# Designing a nanobody against Pcc1

Target, transcription factor Pcc1 from Nitrososphaerota: MTPNSPTPPEISAFIQIRFKKKNEMYAVLRSLIADNTDFPNGLSIEMSPRDDDNNLLLCLSSKVGFETLLNTINELLEHISIAQKVISHA

Starting nanobody (VHH): EVQLLESGGGEVQPGGSLRLSCAASGFTFSDYPMHWYRQAPGKQREWVSTILPNGVTLYASSVKGRFTISRDNAKNTLYLQMSSLRAEDTAVYYCAKFPGPGITLNGPKYWGQGTLVTVKP

This is the structural model for those sequences.
């Protein structure tokens, strides 16, 4: 007899983005925070800047399916790429 | 239980200043980024400023140079010093905390009840 219902599978992805300069990492972080994006329930995206090596750590979790997670990752990477281009031309 | 309580709102003339405070409890305050958001009448809530545990501050472009976010970890209190206030700064200002110690793009989970700032036209 199973005492509890099983939790739905959770899919996680971890992405590290290395920046040459600390101010570039924080400028990208600011751009992402300023975009107030609504995500589906069961999708979670956490960002953590790491000063020691100028890495922005992205932790993504999805309980709503792999395709939704992949689409969200693609959207994030496009946004980050645009922000990096703007910063490099400043 | 996470609790956030804003104070310091009021009426002010254009060009004036106000200092908002947010008393926080129910979590290890110093471990978390803390945030200010605001909502003008008829508009969506918008991000204003963030202060990270390491002391780094981030600002929306509309307030950069006029607003200063700070924190006092010994008092579990977040501050927003607002200067050079304009009519468009009229809003309810909210202190906010995300679910974890990182910054989540899902938006904050915990909100205070807000404090009203009115800049007379």
């Amino acid at each position: 007899m199973t005492p509890n219902s099983p939790t739905p599978p959770e899919i996680s992805a971890f992405i590290q983005i290395r920046f040459k300069k600390k101010n570039e990492m924080y400028a990208v972080l600011r751009s992402l925070i300023a975009d107030n994006t609504d995500f589906p329930n069961g999708l979670s995206i956490e960002m953590s800047p790491r000063d020691d090596d100028n890495n922005l750590l992205l932790c993504l979790s999805s309980k709503v399916g792999f395709e939704t997670l992949l689409n969200t990752i693609n959207e994030l990477l496009e946004h980050i790429s645009i922000a990096q281009k703007v910063i490099s031309h400043a | 239980e996470v609790q956030l309580l804003e104070s310091g709102g009021g009426e002010v003339q254009p060009g004036g200043s106000l200092r908002l405070s947010c008393a926080a409890s129910g979590f290890t305050f110093s471990d978390y980024p803390m945030h200010w958001y605001r909502q003008a009448p008829g508009k969506q809530r918008e991000w204003v400023s963030t202060i990270l545990p390491n002391g780094v501050t981030l600002y929306a472009s509309s307030v950069k140079g006029r607003f200063t976010i700070s924190r006092d970890n010994a008092k579990n209190t977040l501050y927003l010093q607002m200067s050079s206030l304009r009519a468009e700064d009229t809003a309810v200002y909210y202190c906010a905390k995300f679910p974890g110690p990182g910054i989540t793009l899902n938006g904050p989970k915990y909100w205070g009840q807000g404090t009203l700032v009115t800049v007379k036209p």

The site on Pcc1 combines a helical face, carrying Tyr26, Leu29, Arg30 and Ile33, with a strand running from Leu43 to Pro49. The binder's CDR2 and framework Trp47 rest on the helical face. Its CDR3 pairs with the strand and sets Ile103 and Leu105 against nonpolar residues from both elements.

Every verdict on binding here comes from a prediction of the interface, so structures and outcomes alike are computed, not measured. Numbering is sequential along each chain and follows no antibody scheme. Mutations are always in the binder, and each candidate is compared with its parent, the best design so far.

## CDR3 and CDR2 across the site

Q: What comes of P101R+I103L? Pro101 grazes the target's Glu46, while Ile103 lies against target Leu29, Ile33 and Met47 and shares a backbone hydrogen bond with Met47.

A: The candidate underperforms heavily in silico, and no reliable pose emerges. Replacing proline may alter the loop, or leucine may fit the nonpolar patch less well, but the pair leaves the cause open.

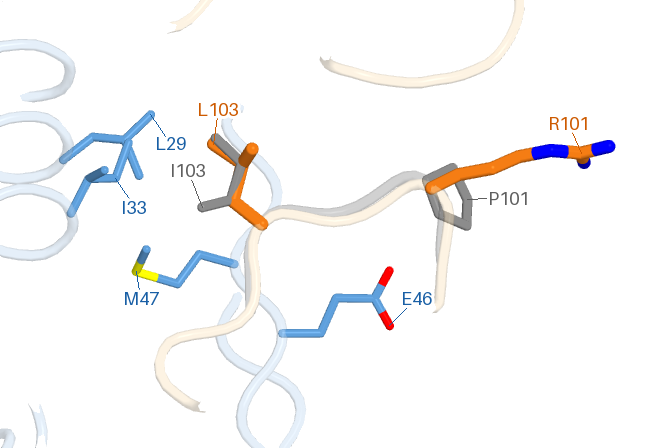
P101R+I103L, with old side chains in gray, new ones in orange, and target Leu29, Ile33, Glu46 and Met47 in blue. Each close-up shows one of several predicted models, with close polar atoms joined by dashes; the text follows the consensus of the predictions, so the two can differ.

Q: Thr50 has no lasting contact with the target, and the backbone of Gly102 hydrogen-bonds to target Glu46. How does T50H+G102R fare?

A: It underperforms the parent by a wide margin and cannot be placed with confidence. Arginine may crowd the strand, though histidine could also disturb the binder itself.

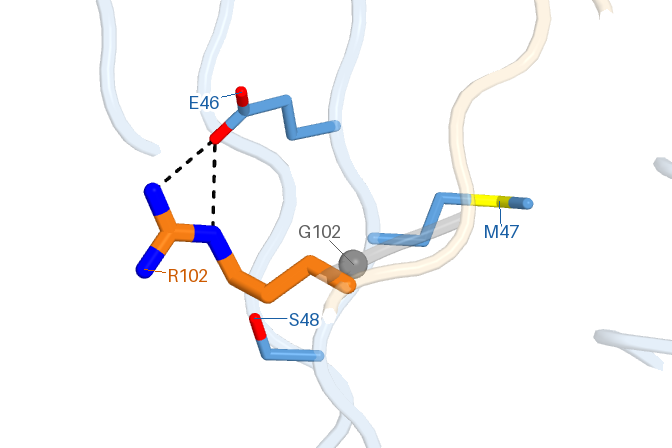
G102R beside target Glu46, Met47 and Ser48.

Q: What about Y59T+P101D, at two residues that only brush the target, Tyr59 at Arg30 and Pro101 at Glu46?

A: This candidate outperforms in silico and becomes the parent. The backbone of Thr59 hydrogen-bonds to target Arg30, while Asp101 puts a negative charge near the likewise negative Glu46. The new bond may outweigh that repulsion, but neither mutation can be credited alone.

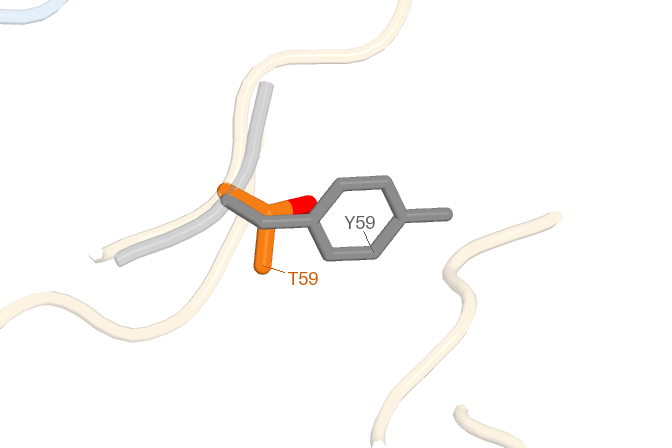
Y59T, with no target residue near enough to draw.

Q: Val56 leans on target Tyr26. Leu105 nestles among target Leu32, Phe39, Ile45 and Met47, pairing backbones with Ile45. What does V56G+L105V do?

A: The pair underperforms badly, leaving no trustworthy pose. Both mutations remove nonpolar surface, so either could loosen the packing.

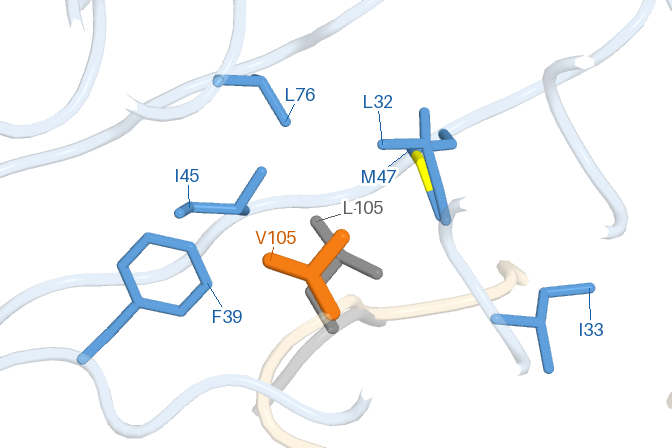
L105V among target Leu32, Phe39, Ile45 and Met47.

## The helical face and the start of CDR3

Q: How does L58F compare, given that Leu58 sits against Tyr26, Leu29 and Arg30 of the target helix?

A: It underperforms the parent. Phe58 keeps target Leu29 and Arg30 but trades Tyr26 for Ile33, and the binder's Trp47 loses its contact with Arg30. The larger ring seems to disturb how its neighbors meet the helix.

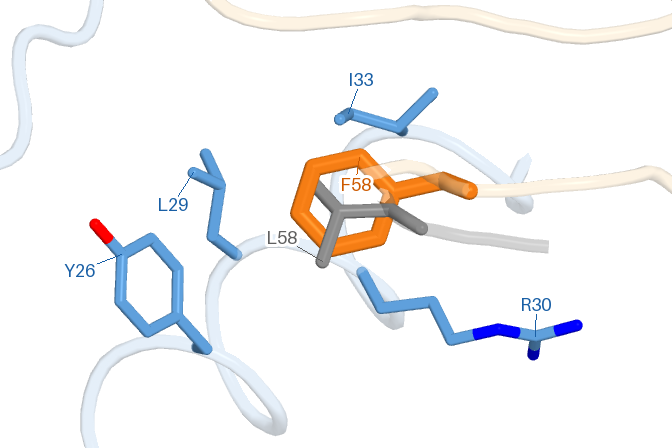
L58F against target Tyr26, Leu29, Arg30 and Ile33.

Q: What happens with G102P, at the glycine whose backbone bonds to target Glu46?

A: In silico it underperforms severely, and its placement is uncertain. Proline lacks an amide hydrogen and restricts the backbone, which probably conflicts with the loop's path along the strand.

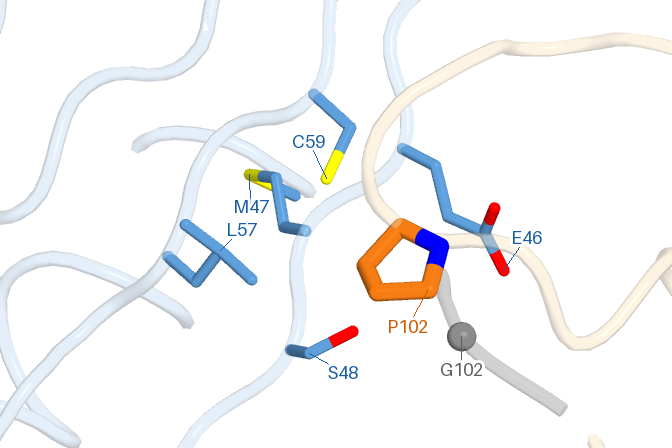
G102P laid onto the parent's pose, near target Glu46, Met47 and Ser48.

Q: Phe98 makes no persistent contact with the target. Does F98D matter?

A: It outperforms the parent by a large margin and is carried forward with Y59T+P101D. Asp98 makes no persistent contact either, so the contacts do not explain the gain. An effect on the shape of CDR3 is one possibility.

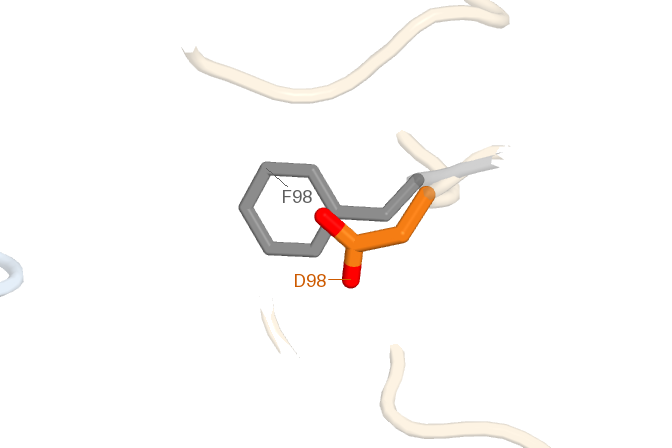
F98D, with no target residue within drawing range.

Q: What follows from L58K, where leucine meets target Tyr26, Leu29 and Arg30?

A: The new parent stays, as this candidate greatly underperforms and yields no dependable pose. Lysine would bring a positive charge onto a largely nonpolar patch beside the positive Arg30, a likely mismatch.

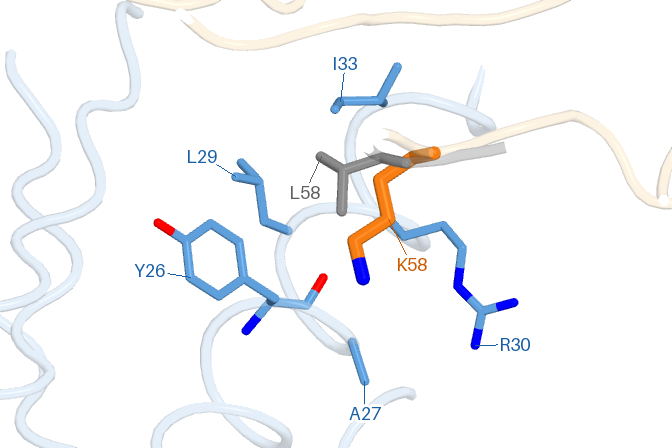
L58K near target Tyr26, Leu29, Arg30 and Ile33.

## The strand edge and its nonpolar groove

Q: Ile103 touches target Leu29, Ile33 and Met47. What does I103L do by itself?

A: It underperforms in silico. Leu103 retains Leu29, Met47 and the backbone bond to Met47, but loses Ile33. The two side chains are isomers, so the position of the branch appears to matter for reaching the helix.

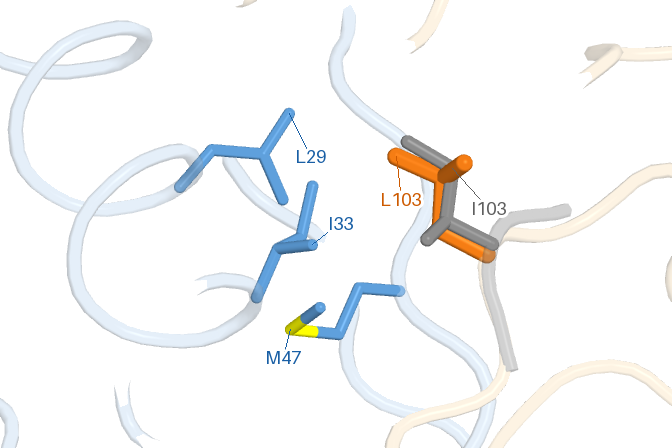
I103L with target Leu29, Ile33 and Met47.

Q: Thr104 skims target Ile45 and Glu46, and Leu105 occupies the target pocket of Leu32, Phe39, Ile45 and Met47. How does T104I+L105S turn out?

A: It falls far below the parent, with no convincing pose. A small, polar serine would leave the pocket poorly filled, although Ile104 may share the blame.

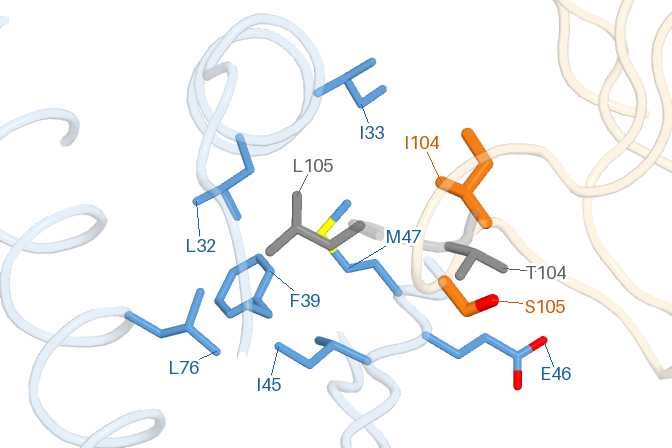
T104I+L105S laid onto the parent's pose, with target Leu32, Phe39, Ile45, Glu46 and Met47.

Q: What is the effect of D31T+G102T? Asp31 in CDR1 has no regular target partner, and Gly102 bonds through its backbone to target Glu46.

A: The candidate strongly underperforms. Thr31 still has no partner, and Thr102 loses the hydrogen bond, only grazing target Glu46, Met47 and Ser48. A branched side chain may sit awkwardly against the strand, but its effect is not isolated.

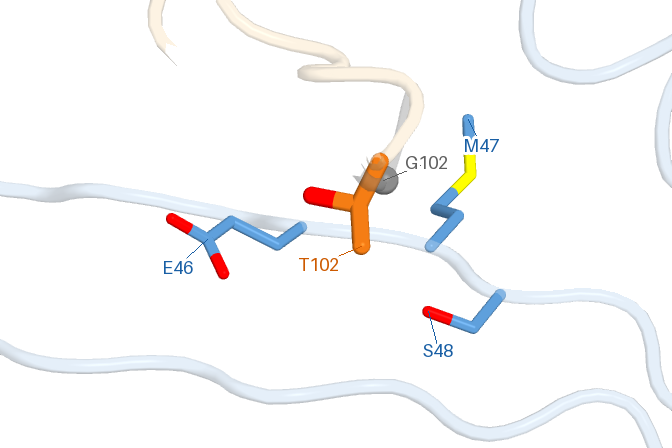
G102T alongside target Glu46, Met47 and Ser48.

Q: The backbone of Thr59 bonds to target Arg30, and Ile103 rests on target Leu29, Ile33 and Met47. Where does T59E+I103F land?

A: It underperforms by a long way in silico. Both positions keep their contacts, and Phe103 even adds target Pro49, so the contacts offer no clear explanation. The ring may strain the fit, or Glu59 may carry a cost of its own.

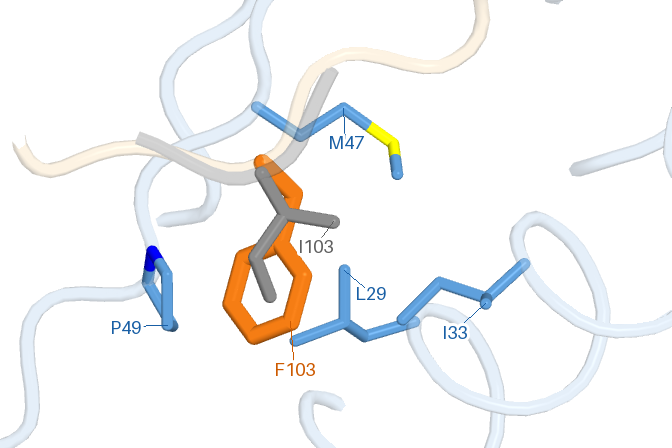
I103F with target Leu29, Ile33, Met47 and Pro49.

Q: G102A adds a methyl group to the residue bonded to target Glu46. What results?

A: The candidate runs about level with the parent, which is retained. Ala102 lies against Glu46 in place of the hydrogen bond. That bond therefore looks dispensable, and small size may be what this position needs.

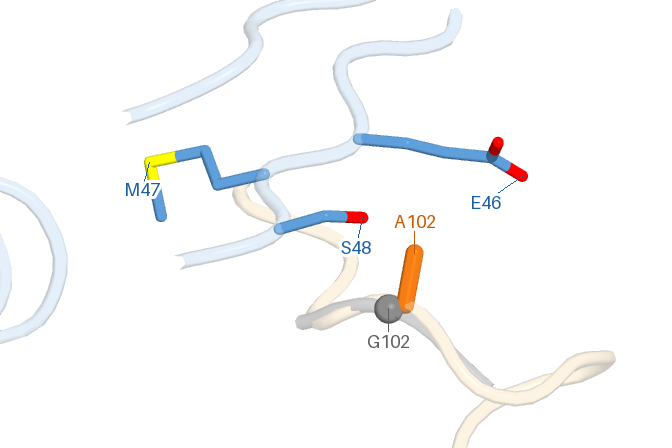
G102A next to target Glu46, Met47 and Ser48.

Q: Gly102 bonds to target Glu46, and Asn106 hydrogen-bonds to the backbone of target Leu43 and Ile45. How does G102I+N106M perform?

A: It underperforms sharply. Ile102 presses on target Glu46 and Met47, while Met106 loses the hydrogen bonds and only brushes target Asn36, Pro40 and Leu43 through Ile45. Bulk at 102, the missing amide at 106, or both could be responsible.

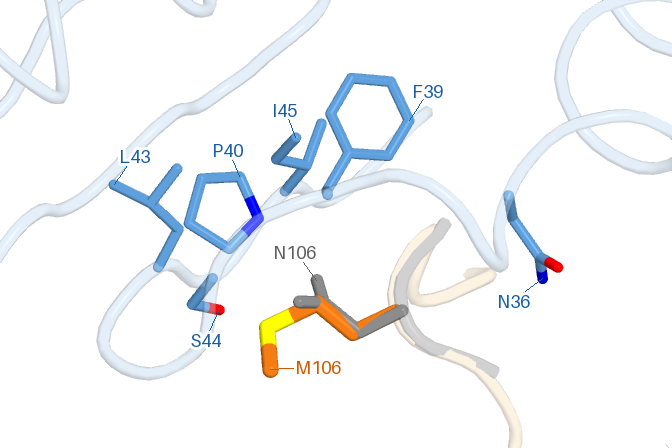
N106M near target Asn36, Phe39, Pro40, Leu43, Ser44 and Ile45.

Q: And T104R, where threonine has only light contact with target Ile45 and Glu46?

A: Performance in silico is essentially unchanged, and the mutation is not kept. Arg104 skims target Ser44, Ile45 and Glu46, with no salt bridge evident. Side chains alternate direction along a strand, so this one probably points away from the groove that holds its neighbors.

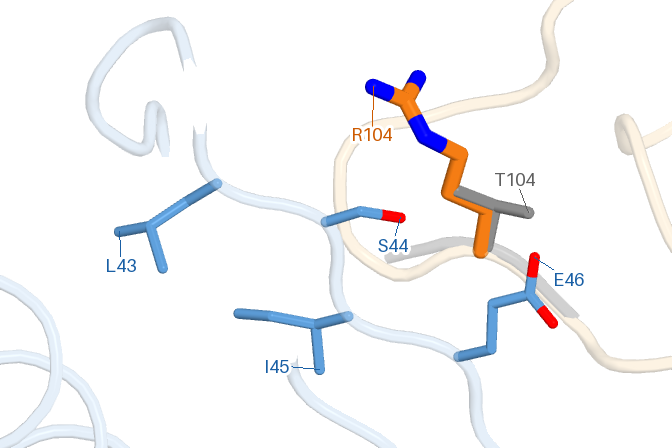
T104R along target Leu43, Ser44, Ile45 and Glu46.

Q: Leu52 contacts target Tyr26, and Ile103 contacts target Leu29, Ile33 and Met47. What does L52Y+I103Y bring?

A: This pair greatly underperforms, and the complex cannot be modelled reliably. Tyrosine at 103 may be too large and polar for the groove, though Tyr52 could also crowd the helix.

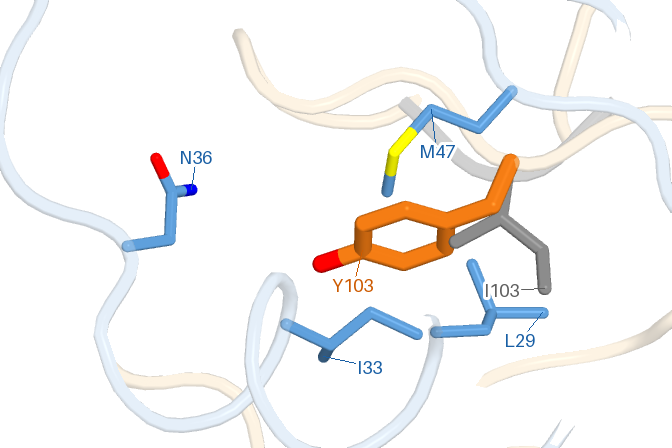
I103Y among target Leu29, Ile33, Asn36 and Met47.

Q: What of L105D, at the leucine surrounded by target Leu32, Phe39, Ile45 and Met47?

A: The parent far outperforms it, and no credible pose is found. Burying a carboxylate among nonpolar side chains means shedding water without gaining a polar partner, which is the likely cost here.

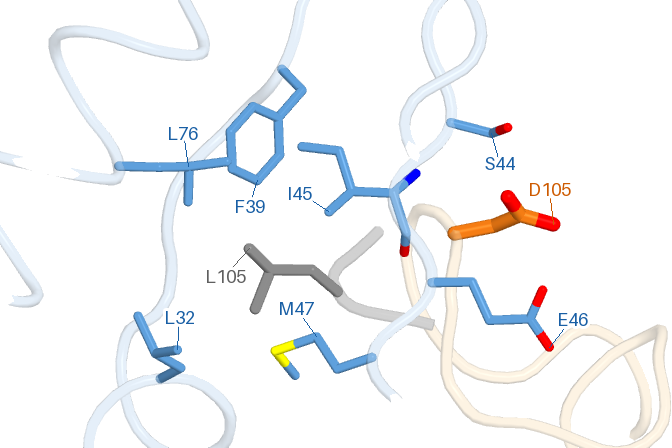
L105D laid onto the parent's pose, amid target Leu32, Phe39, Ile45 and Met47.

Q: Asn106 bonds to the target backbone at Leu43 and Ile45. How does N106I fare?

A: It underperforms heavily in silico. The binder adopts a different pose, in which Ile106 merely grazes target Leu70. Isoleucine's side chain cannot form hydrogen bonds, which suggests that asparagine helps hold CDR3 in register.

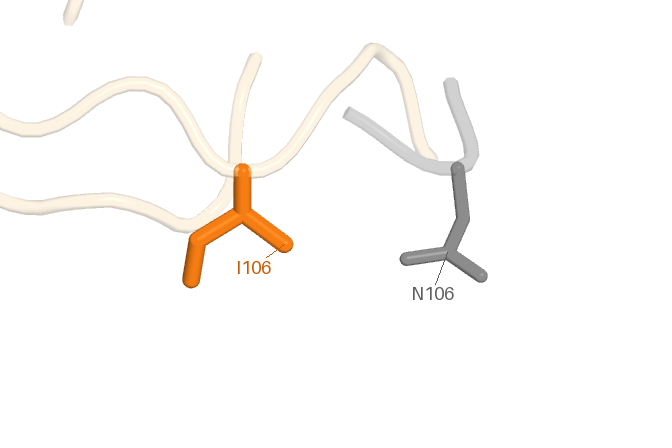
N106I, with the parent laid onto the new pose and no target residue close enough to draw.

## The whole interface

The best design carries Y59T+F98D+P101D: EVQLLESGGGEVQPGGSLRLSCAASGFTFSDYPMHWYRQAPGKQREWVSTILPNGVTLTASSVKGRFTISRDNAKNTLYLQMSSLRAEDTAVYYCAKDPGDGITLNGPKYWGQGTLVTVKP

It far outperforms the starting nanobody in silico, and its interface is predicted with moderate confidence.

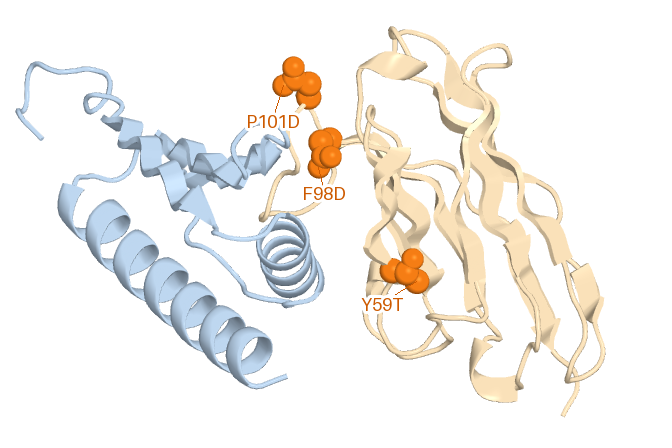
The final complex, with the target in pale blue, the binder in pale orange and side chains that differ from the start as orange spheres.

The predictions favor a binder whose CDR3 pairs with the target strand at Ile45 and Met47 while filling the adjacent groove with aliphatic side chains. That means isoleucine at binder position 103, where even leucine underperforms, and leucine at 105. Asn106 supplies an amide for the target backbone. Position 102 does best as glycine or alanine, while 104 accepts threonine or arginine.

On the helical face, the favored design keeps the binder's Trp47, Leu52, Val56 and Leu58 for nonpolar packing. Its Asn54 hydrogen-bonds to target Tyr26 and Asp51, and its Thr59 backbone to target Arg30. Thr59 and Asp101 are supported only as a pair, whereas Asp98 helps as a single mutation despite having no lasting contact.

For predicted binding, avoid charge or an aromatic ring at binder position 58, proline at 102, charge at 105 and a nonpolar replacement at 106. Larger residues at 102, aromatics at 103 and smaller uncharged residues at 105 also look unfavorable, though that evidence comes only from paired mutations.